The target is a phage head closure protein from Methylophilus sp., and the binder is a 79-residue minibinder.

Target sequence: MGIPAGSLNQRVSILHNVEAGQDSFGAQQTDWQVLTTIWANVLFKNGSQMMNANREQSDLVASVRVRLNKNIKSDMRLQYRNDVYDIHSIFPSQDRSYMDIVIKTINPETEA

Starting binder sequence: PVYVKEEKIDGYIARVYVYRDPVTGRYSVEVEYRGRVYPALNLDELARTLVKYAKPLSDDEINAIVNLAGDAIEEAKNQ

Predicted starting complex, target first:
């Protein structure tokens, strides 16, 4: 196995969108609230690992391993340190002890 | 143990004992929940142990225990 002995020793927050209505200008208010804060292993991509998984992988940044959690959905966001990311996809492990969350950069046009 | 943290999960007290190896400096845990004790060298091992040996526990219970243990380790490091 080429992966070093990893552990769930990094902290991430999962954010979910709670509709807060519209402001006085009619713009939709997006209220990203913390659903849960959990322990994770964050593996940022290197050029070869993510490049081959997606021919145009400019927005995929990391694979985040967490304990299997059915409450985390792909329409949510992930915060690691000071940065927030969109969730691209979620892959449960075969033994269902963990799942891998692939995260991507947030499109500036969709960030409120 | 160098730190102890507890939380009520599903109406039962879950208690995490955090140990620090004086030679290596590594933190490990021992979790007591619903009459059973689960030692683990890290959260990865704890999660696998709970899935394999604590099968009556729900995924939500396991997630809460793993999260409690991670919080306990972090608090022990920062005390």
């Amino acid at each position: 196995m080429g992966i070093p002995a990893g552990s769930l020793n990094q902290r991430v927050s999962i954010l979910h969108n709670v509709e807060a209505g519209q402001d006085s200008f009619g713009a939709q208010q997006t209220d990203w609230q913390v659903l849960t804060t959990i322990w994770a292993n964050v593996l940022f991509k290197n050029g070869s690992q993510m490049m081959n998984a997606n021919r145009e992988q400019s927005d995929l940044v990391a694979s985040v391993r967490v304990r299997l959690n059915k409450n985390i959905k792909s329409d949510m966001r992930l915060q690691y340190r000071n940065d927030v990311y969109d969730i691209h996809s979620i892959f449960p492990s075969q033994d269902r002890s963990y799942m891998d969350i692939v995260i991507k950069t947030i499109n500036p046009e969709t960030e409120a | 143990p160098v730190y102890v943290k507890e939380e009520k999960i599903d109406g039962y007290i879950a208690r995490v004992y955090v140990y620090r190896d004086p030679v290596t400096g590594r933190y490990s845990v021992e979790v007591e929940y619903r009459g059973r004790v689960y030692p683990a060298l890290n959260l990865d091992e704890l999660a696998r142990t709970l899935v394999k040996y604590a099968k009556p526990l729900s995924d939500d219970e396991i997630n809460a225990i793993v999260n409690l243990a991670g919080d306990a380790i972090e608090e022990a490091k920062n005390q």

Everything said here about structure and binding was computed, and none of it has been measured in a laboratory.

The first mutant carried L43S + D59P, and together these substitutions brought a predicted loss, so the starting binder stayed the best design so far. L43 sits in the binder's helix 1, where its side chain lay against the target's L8 and W39. D59, in helix 2, formed a salt bridge with the target's R67. The model did not settle on a dependable placement for either new residue, so their contacts cannot be read. Serine is smaller and more polar than leucine, and proline has no charge to offer an arginine, so either change may have hurt; the pair cannot say which did.

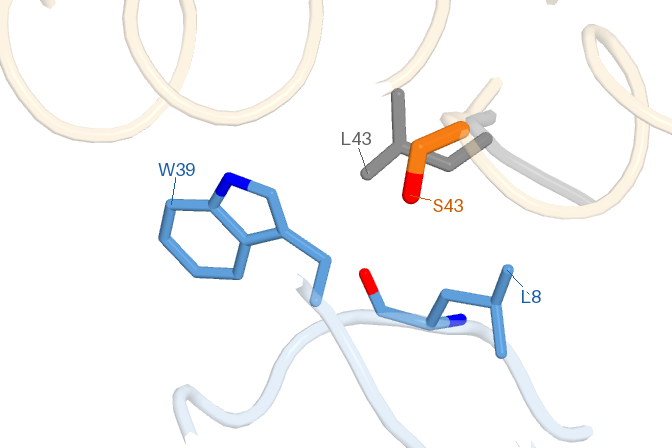
Close-up of L43S, with the old side chain in gray, the new one in orange, and the target's L8 and W39 in blue. Throughout, dashed lines are the polar contacts of just the one model drawn; some don't hold up in repeat predictions, and the text doesn't count them.

The next mutant combined R36K + I62E, and the modelled interface improved by a large margin. Both substitutions were carried forward. R36, in strand 4 of the binder, had no steady contact with the target, and neither did K36. I62, in helix 2, had rested against the target's R67; E62 kept that contact and added a salt bridge to it, as an acid can beside an arginine. There was a cost, because the binder's D59 lost its own salt bridge with R67. Elsewhere, the binder's R26 gained a hydrogen bond to the backbone of the target's I3 and a contact with A5, while L41 came to touch I3. The substitutions were made together, so the gain cannot be assigned to one of them.

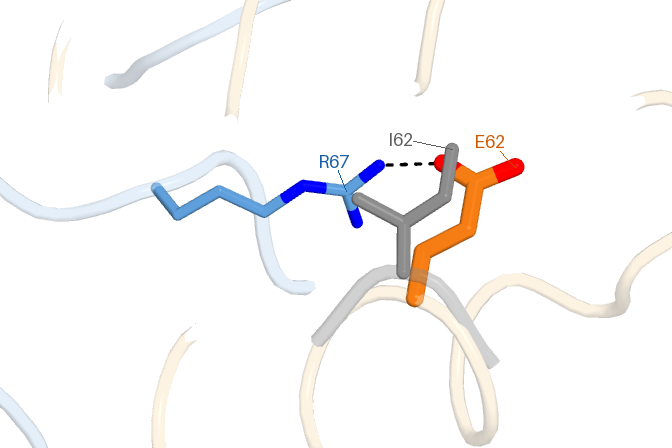
Close-up of I62E beside the target's R67.

L43V + D44N came next, and this mutant was predicted to be far worse, so neither substitution was kept. L43 still covered the target's L8 and W39. Its neighbor D44, also in helix 1, touched G6 and S7 and made hydrogen bonds to S7 and to the backbone of S7 and L8. The model gave no reliable position for V43 or N44. Valine is shorter than leucine, and asparagine lacks aspartate's negative charge; either difference might have mattered, but the two were not separated.

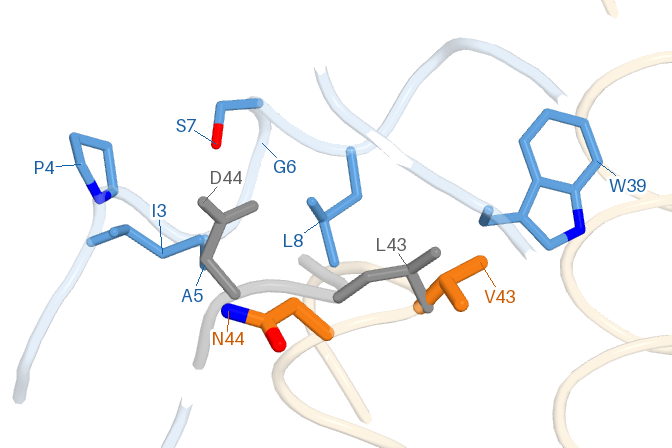
Close-up of L43V and D44N, with the target's I3, P4, A5, G6, S7, L8 and W39.

A47N was tried alone, and it gave a predicted gain, becoming part of the best design so far. A47 faces the target from helix 1, where its small side chain could do little more than touch R67. N47 kept that contact, formed a hydrogen bond to R67 and made another to the backbone of the target's S97. The likely reason for the gain is that a polar amide can hydrogen-bond where alanine's methyl group cannot. Two minor contacts disappeared: the binder's R26 with A5, and D59 with K70.

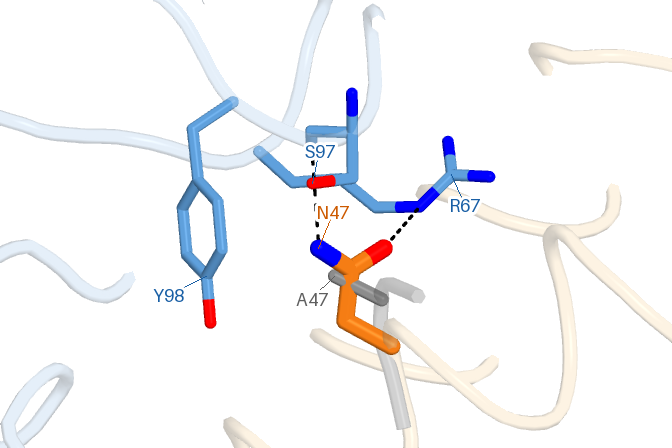
Close-up of A47N, with the target's R67, S97 and Y98.

The following mutant carried D71S + E74L, and the pair was expected to hurt binding badly; both were dropped. D71, in helix 2, held a salt bridge with the target's R11 and a hydrogen bond to W39. S71 kept only a slight contact with W39. One helical turn along, E74 had lain against W39, and L74 did the same. Serine has no charge with which to answer R11, which probably contributed to the loss, although the leucine was changed at the same time and cannot be cleared.

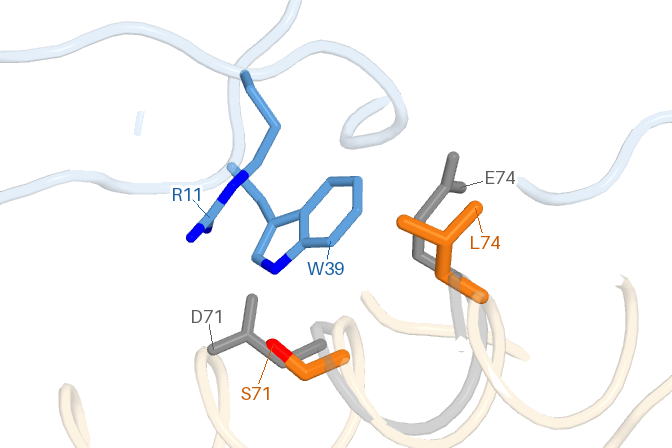
Close-up of D71S and E74L, with the target's R11 and W39.

R26K + N42S changed two residues at the edge of the interface, and the modelled interface deteriorated. The best design so far was unchanged. R26, in strand 3 of the binder, had only a marginal contact with the target's I3, and K26 had none that lasted. N42, in the loop leading into helix 1, rested on the target's G6, whereas S42 lost that contact. Serine is shorter than asparagine, which may explain why it no longer reached G6, but the loss belongs to the pair.

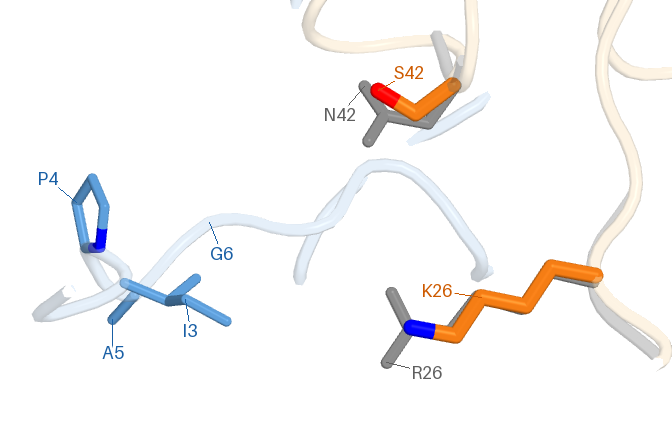
Close-up of R26K and N42S, with the target's I3, P4, A5 and G6.

D44I, made alone, was predicted to be much worse and was not carried forward. In the best design so far, D44 touched the target's G6 and S7, hydrogen-bonded to the side chains of S7 and Y98, and also bonded to the backbone of S7. I44 still sat against G6 and S7 and even reached L8, yet every one of those hydrogen bonds was gone. Isoleucine's side chain is purely hydrocarbon, so it seems that contact alone could not replace the polar bonds here.

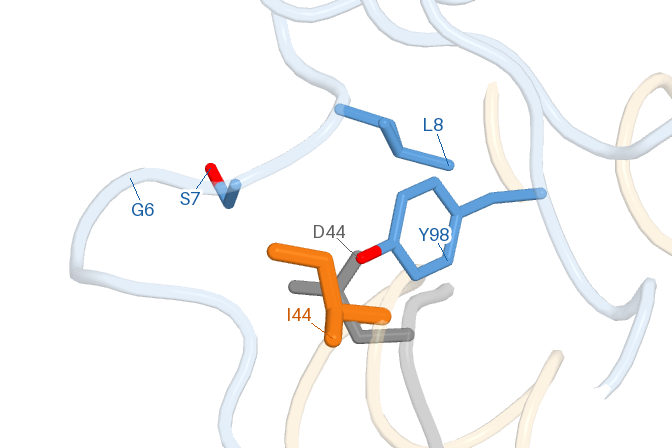
Close-up of D44I, with the target's G6, S7, L8 and Y98.

E62L returned position 62 to a nonpolar side chain, and it brought a predicted gain, so L62 replaced E62 in the best design so far. E62 had both touched the target's R67 and formed a salt bridge with it. L62 kept the contact and gave up the salt bridge, but the binder's D59 regained its own salt bridge with the same arginine. One reading is that two acids had been competing for R67, and that leucine left it free for D59.

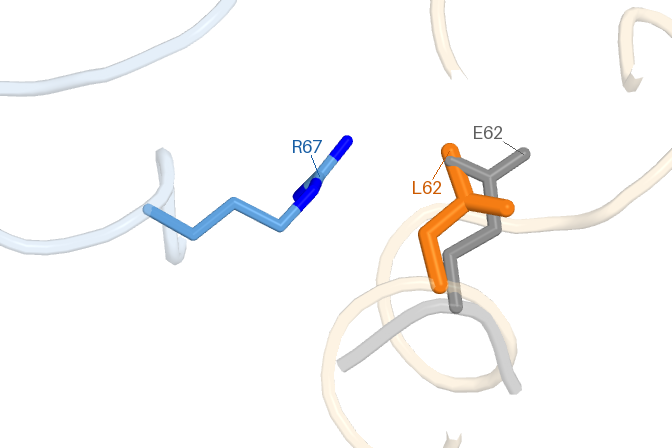
Close-up of E62L beside the target's R67.

D59A tested that acid directly, and the substitution was expected to hurt, so D59 stayed. D59 formed a salt bridge with the target's R67 and a hydrogen bond to the backbone of K70. A59 kept only a faint contact with R67, and the binder's N67 also lost its hydrogen bond to the target's R11. Alanine is small and uncharged, so the loss of the salt bridge is the most probable reason for the decline.

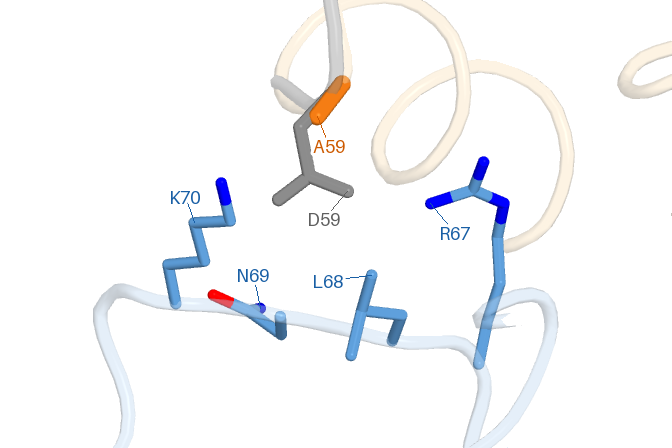
Close-up of D59A, with the target's R67, L68, N69 and K70.

N63H, in the middle of the binder's helix 2, gave a large predicted loss and was set aside. N63 hydrogen-bonded to the target's R67 and to the backbone of L68, and lay against N69. H63 kept the bond to R67 and the contact with N69, and added a contact with R67, but it lost the bond to L68's backbone. The binder's N67 lost its bond to R11 as well, while D44 gained hydrogen bonds to Y98. Histidine's bulkier ring may not have suited a place where asparagine served two partners at once.

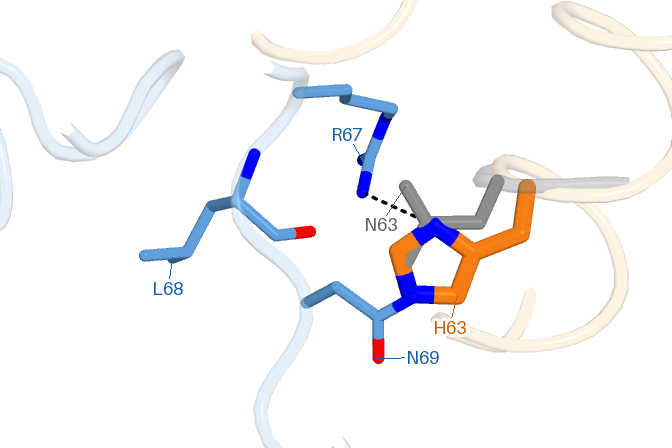
Close-up of N63H, with the target's R67, L68 and N69.

L43R + E74L was another double mutant, and its modelled interface was far worse; neither change was retained. L43 had been covering the target's L8 and W39, with E74 from helix 2 also against W39. No trustworthy placement emerged for R43 or L74. Arginine would bring a positive charge to a position that had held a nonpolar side chain, a plausible source of trouble, but the effect of L74 remains mixed in with it.

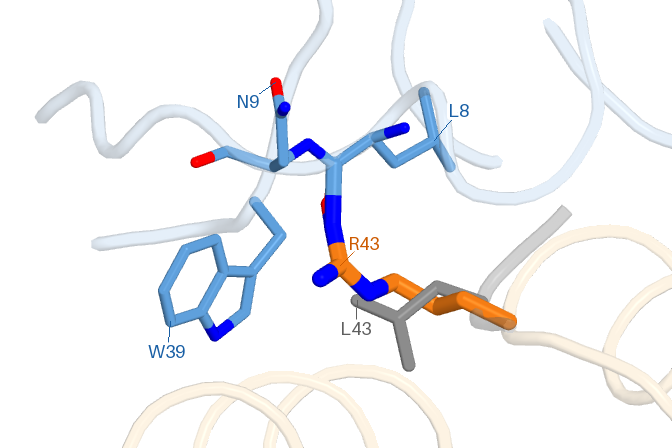
Close-up of L43R, with the target's L8, N9 and W39.

D60F, a single substitution in helix 2, led to a predicted loss, and D60 was kept. D60 formed a salt bridge with the target's K70 and a hydrogen bond to N71. F60 found no lasting contact with the target, and the neighboring D59 lost its salt bridge with R67. Phenylalanine carries no charge to pair with a lysine, which probably accounts for at least part of the decline.

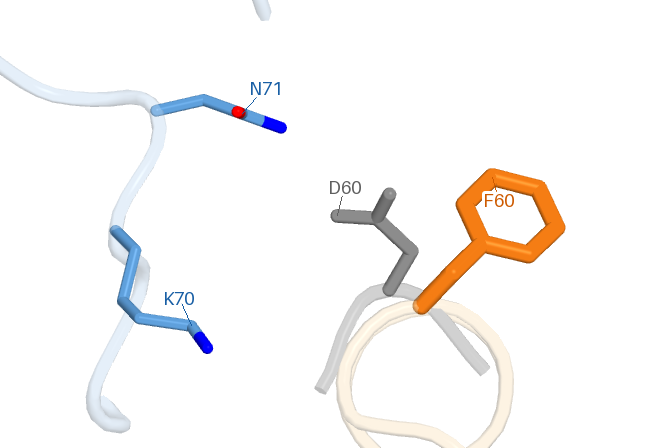
Close-up of D60F, with the target's K70 and N71.

N67Y, farther along helix 2, was predicted to be much worse, so the asparagine remained. N67 made hydrogen bonds to the target's R11 and to the backbone of T37. Y67 lost both; in exchange it touched I38 and hydrogen-bonded to N69. Tyrosine is much larger than asparagine, and its new contacts apparently did not make up for the two bonds it gave up.

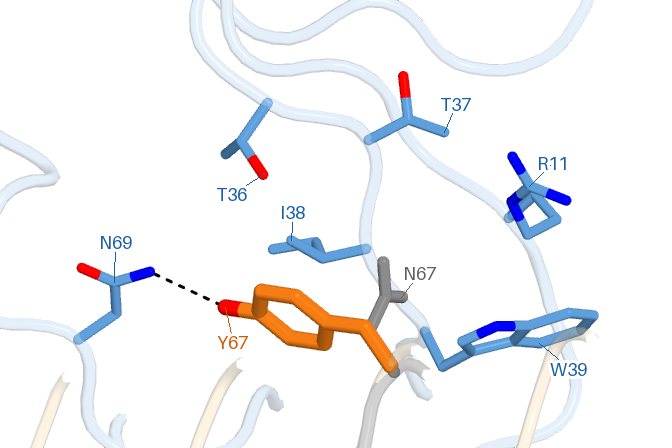
Close-up of N67Y, with the target's R11, T36, T37, I38, W39 and N69.

N42S + L62F paired a loop substitution with one in helix 2, and together they were expected to hurt binding. The best design so far kept N42 and L62. N42 had only a light contact with the target's I3, and S42 touched A5 instead. F62 stayed against R67 as L62 had. The binder's V51 lost its contact with S97, although D44 gained a hydrogen bond to Y98. Phenylalanine's larger ring may have fitted less well than leucine, but the contacts do not settle it, and the serine could share the blame.

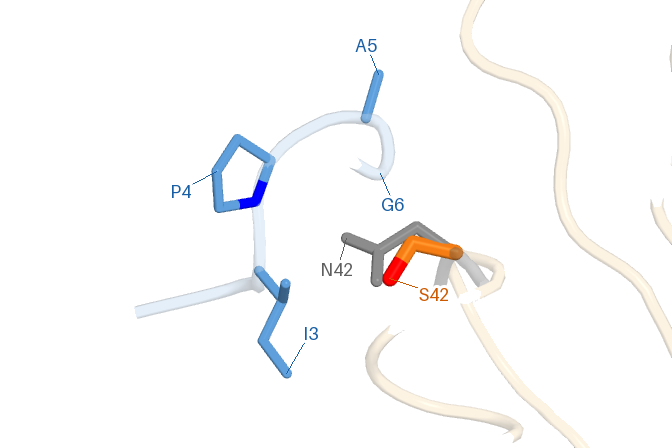
Close-up of N42S, with the target's I3, P4, A5 and G6.

T49S made essentially no difference to predicted binding, and it was not adopted. T49 is in helix 1 but had no steady contact with the target, and S49 had none either. The one change noted was a new hydrogen bond from the binder's D44 to the target's Y98. Threonine and serine differ by a single methyl group, so a neutral result away from the contacts is unsurprising.

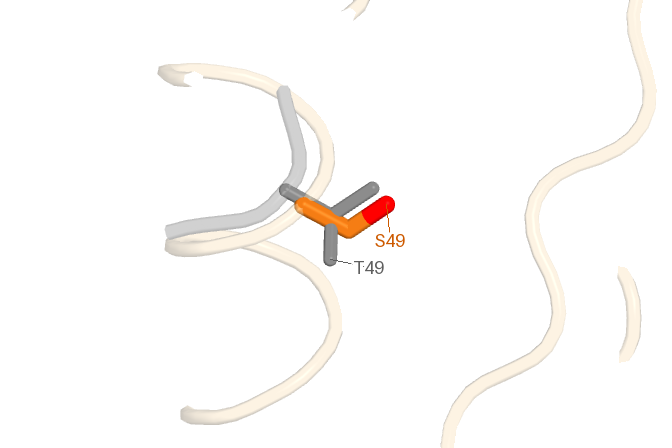
Close-up of T49S, where no target residue is near enough to be drawn.

D71F was made on its own, and the modelled interface deteriorated greatly, so D71 stayed in place. D71 held its salt bridge with the target's R11 and its hydrogen bond to W39. F71 gave up both and lay against R11, T37 and W39 instead. It made more contacts by touch, but an aromatic ring has no negative charge to offer R11, and that is the likeliest weakness. The binder's N67 also lost its bond to R11.

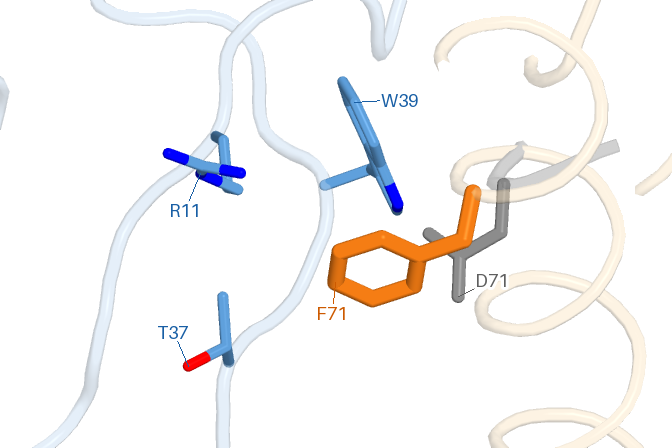
Close-up of D71F, with the target's R11, T37 and W39.

N47S + V66N joined a change in helix 1 to one in helix 2, and this mutant was predicted to be far worse. Neither was carried forward. N47 had hydrogen bonds to the target's R67 and to the backbone of S97; S47 touched both residues but made neither bond. V66 had only a slight contact with R67, and N66 made a fuller one. Elsewhere, the binder's N63 lost its bond to the backbone of L68, and N67 lost its bond to R11. Serine's shorter side chain may not have reached as asparagine's did, though the part played by N66 is unknown.

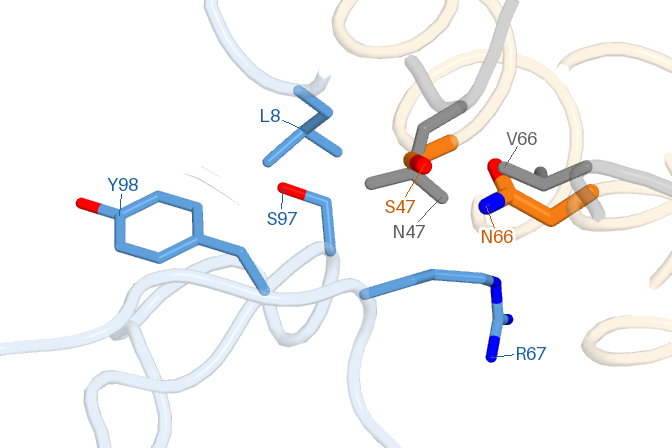
Close-up of N47S and V66N, with the target's L8, R67, S97 and Y98.

L43F gave position 43 a trial by itself, and the substitution brought a large predicted loss. L43 therefore remained. Both L43 and F43 lay against the target's L8 and W39, so the main contacts looked alike. The one listed difference was that the binder's D44 no longer touched S7. Phenylalanine is bulkier than leucine and may have crowded the site, but the contacts alone do not explain so large a drop.

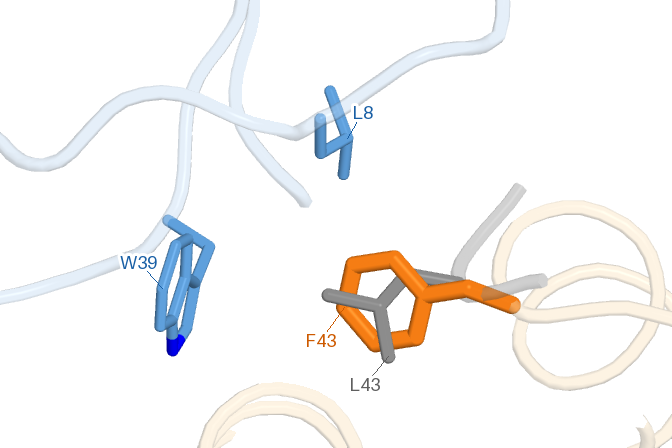
Close-up of L43F, with the target's L8 and W39.

D44E + D59P was predicted to be far worse, and the best design so far again stood. D44 touched the target's G6 and S7 and bonded to the backbone of S7. E44 kept its charge, touched G6 and L8, and bonded to the backbone of both S7 and L8. D59 lost more: P59 had neither the salt bridge with R67 nor the bond to K70's backbone, only a faint contact with R67. The binder's N63 and N67 also lost their bonds to L68's backbone and to R11. Proline's lack of charge is a likely part of the problem, while the effect of the longer glutamate cannot be judged separately.

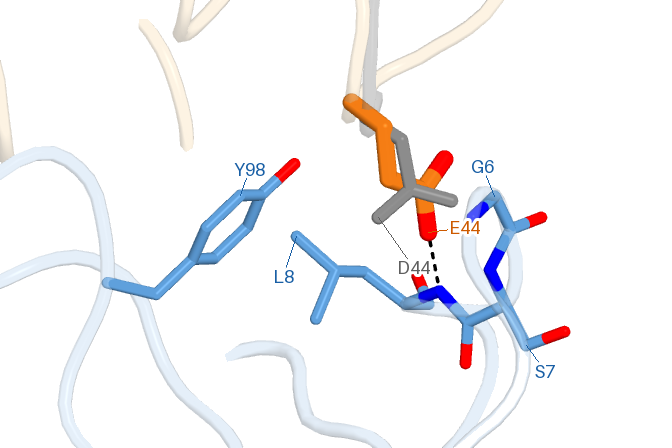
Close-up of D44E, with the target's G6, S7, L8 and Y98.

The best design overall was therefore the starting binder with R36K + A47N + I62L, and its predicted binding was far better than that of the start.

Final binder sequence: PVYVKEEKIDGYIARVYVYRDPVTGRYSVEVEYRGKVYPALNLDELNRTLVKYAKPLSDDELNAIVNLAGDAIEEAKNQ

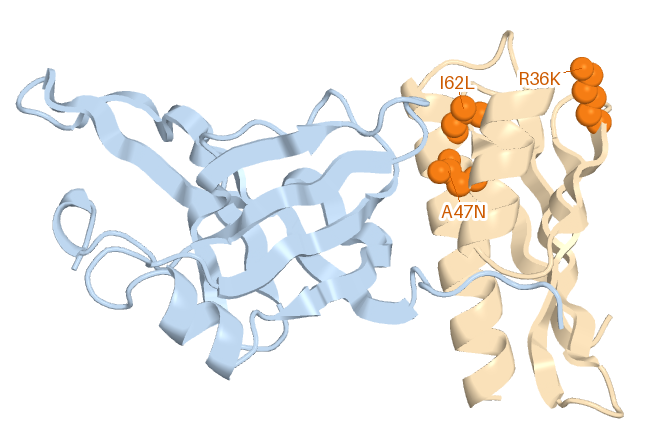
The whole final complex, with the target in pale blue, the binder in pale orange, and the side chains that differ from the start as orange spheres.

Taken together, the predictions favor a binder that meets this target with well-placed acids and amides around a small nonpolar contact. The target's R11, R67 and K70 are positively charged, and D71, D59 and D60 answered them in turn. Losing the charge was costly in the single substitutions D71F, D59A and D60F, and the double mutants at 71 and 59 agreed. At 44 the predictions favor aspartate, which bonds around S7; isoleucine alone was much worse, while asparagine and glutamate were tried only alongside other changes.

Amides suited three positions. N47 reached R67 and the backbone of S97, N63 bonded to R67 and the backbone of L68, and N67 served R11 and the backbone of T37. Larger rings at 63 and 67 were predicted to be much worse, and serine at 47 also fared badly, though together with V66N.

Leucine was favored at 43, against L8 and W39. Phenylalanine alone was far worse there, and serine, valine and arginine all appeared in losing pairs. At 62, leucine against R67 did better than glutamate, perhaps because it left the arginine to D59; phenylalanine lost only in company with N42S. The value of K36 was never isolated, and the roles of N42, R26 and E74 remain open, since each was changed only in a pair. What the predictions advise against most clearly is trading a charged or hydrogen-bonding side chain at this interface for a greasy or bulky one, even when the replacement still touches the target.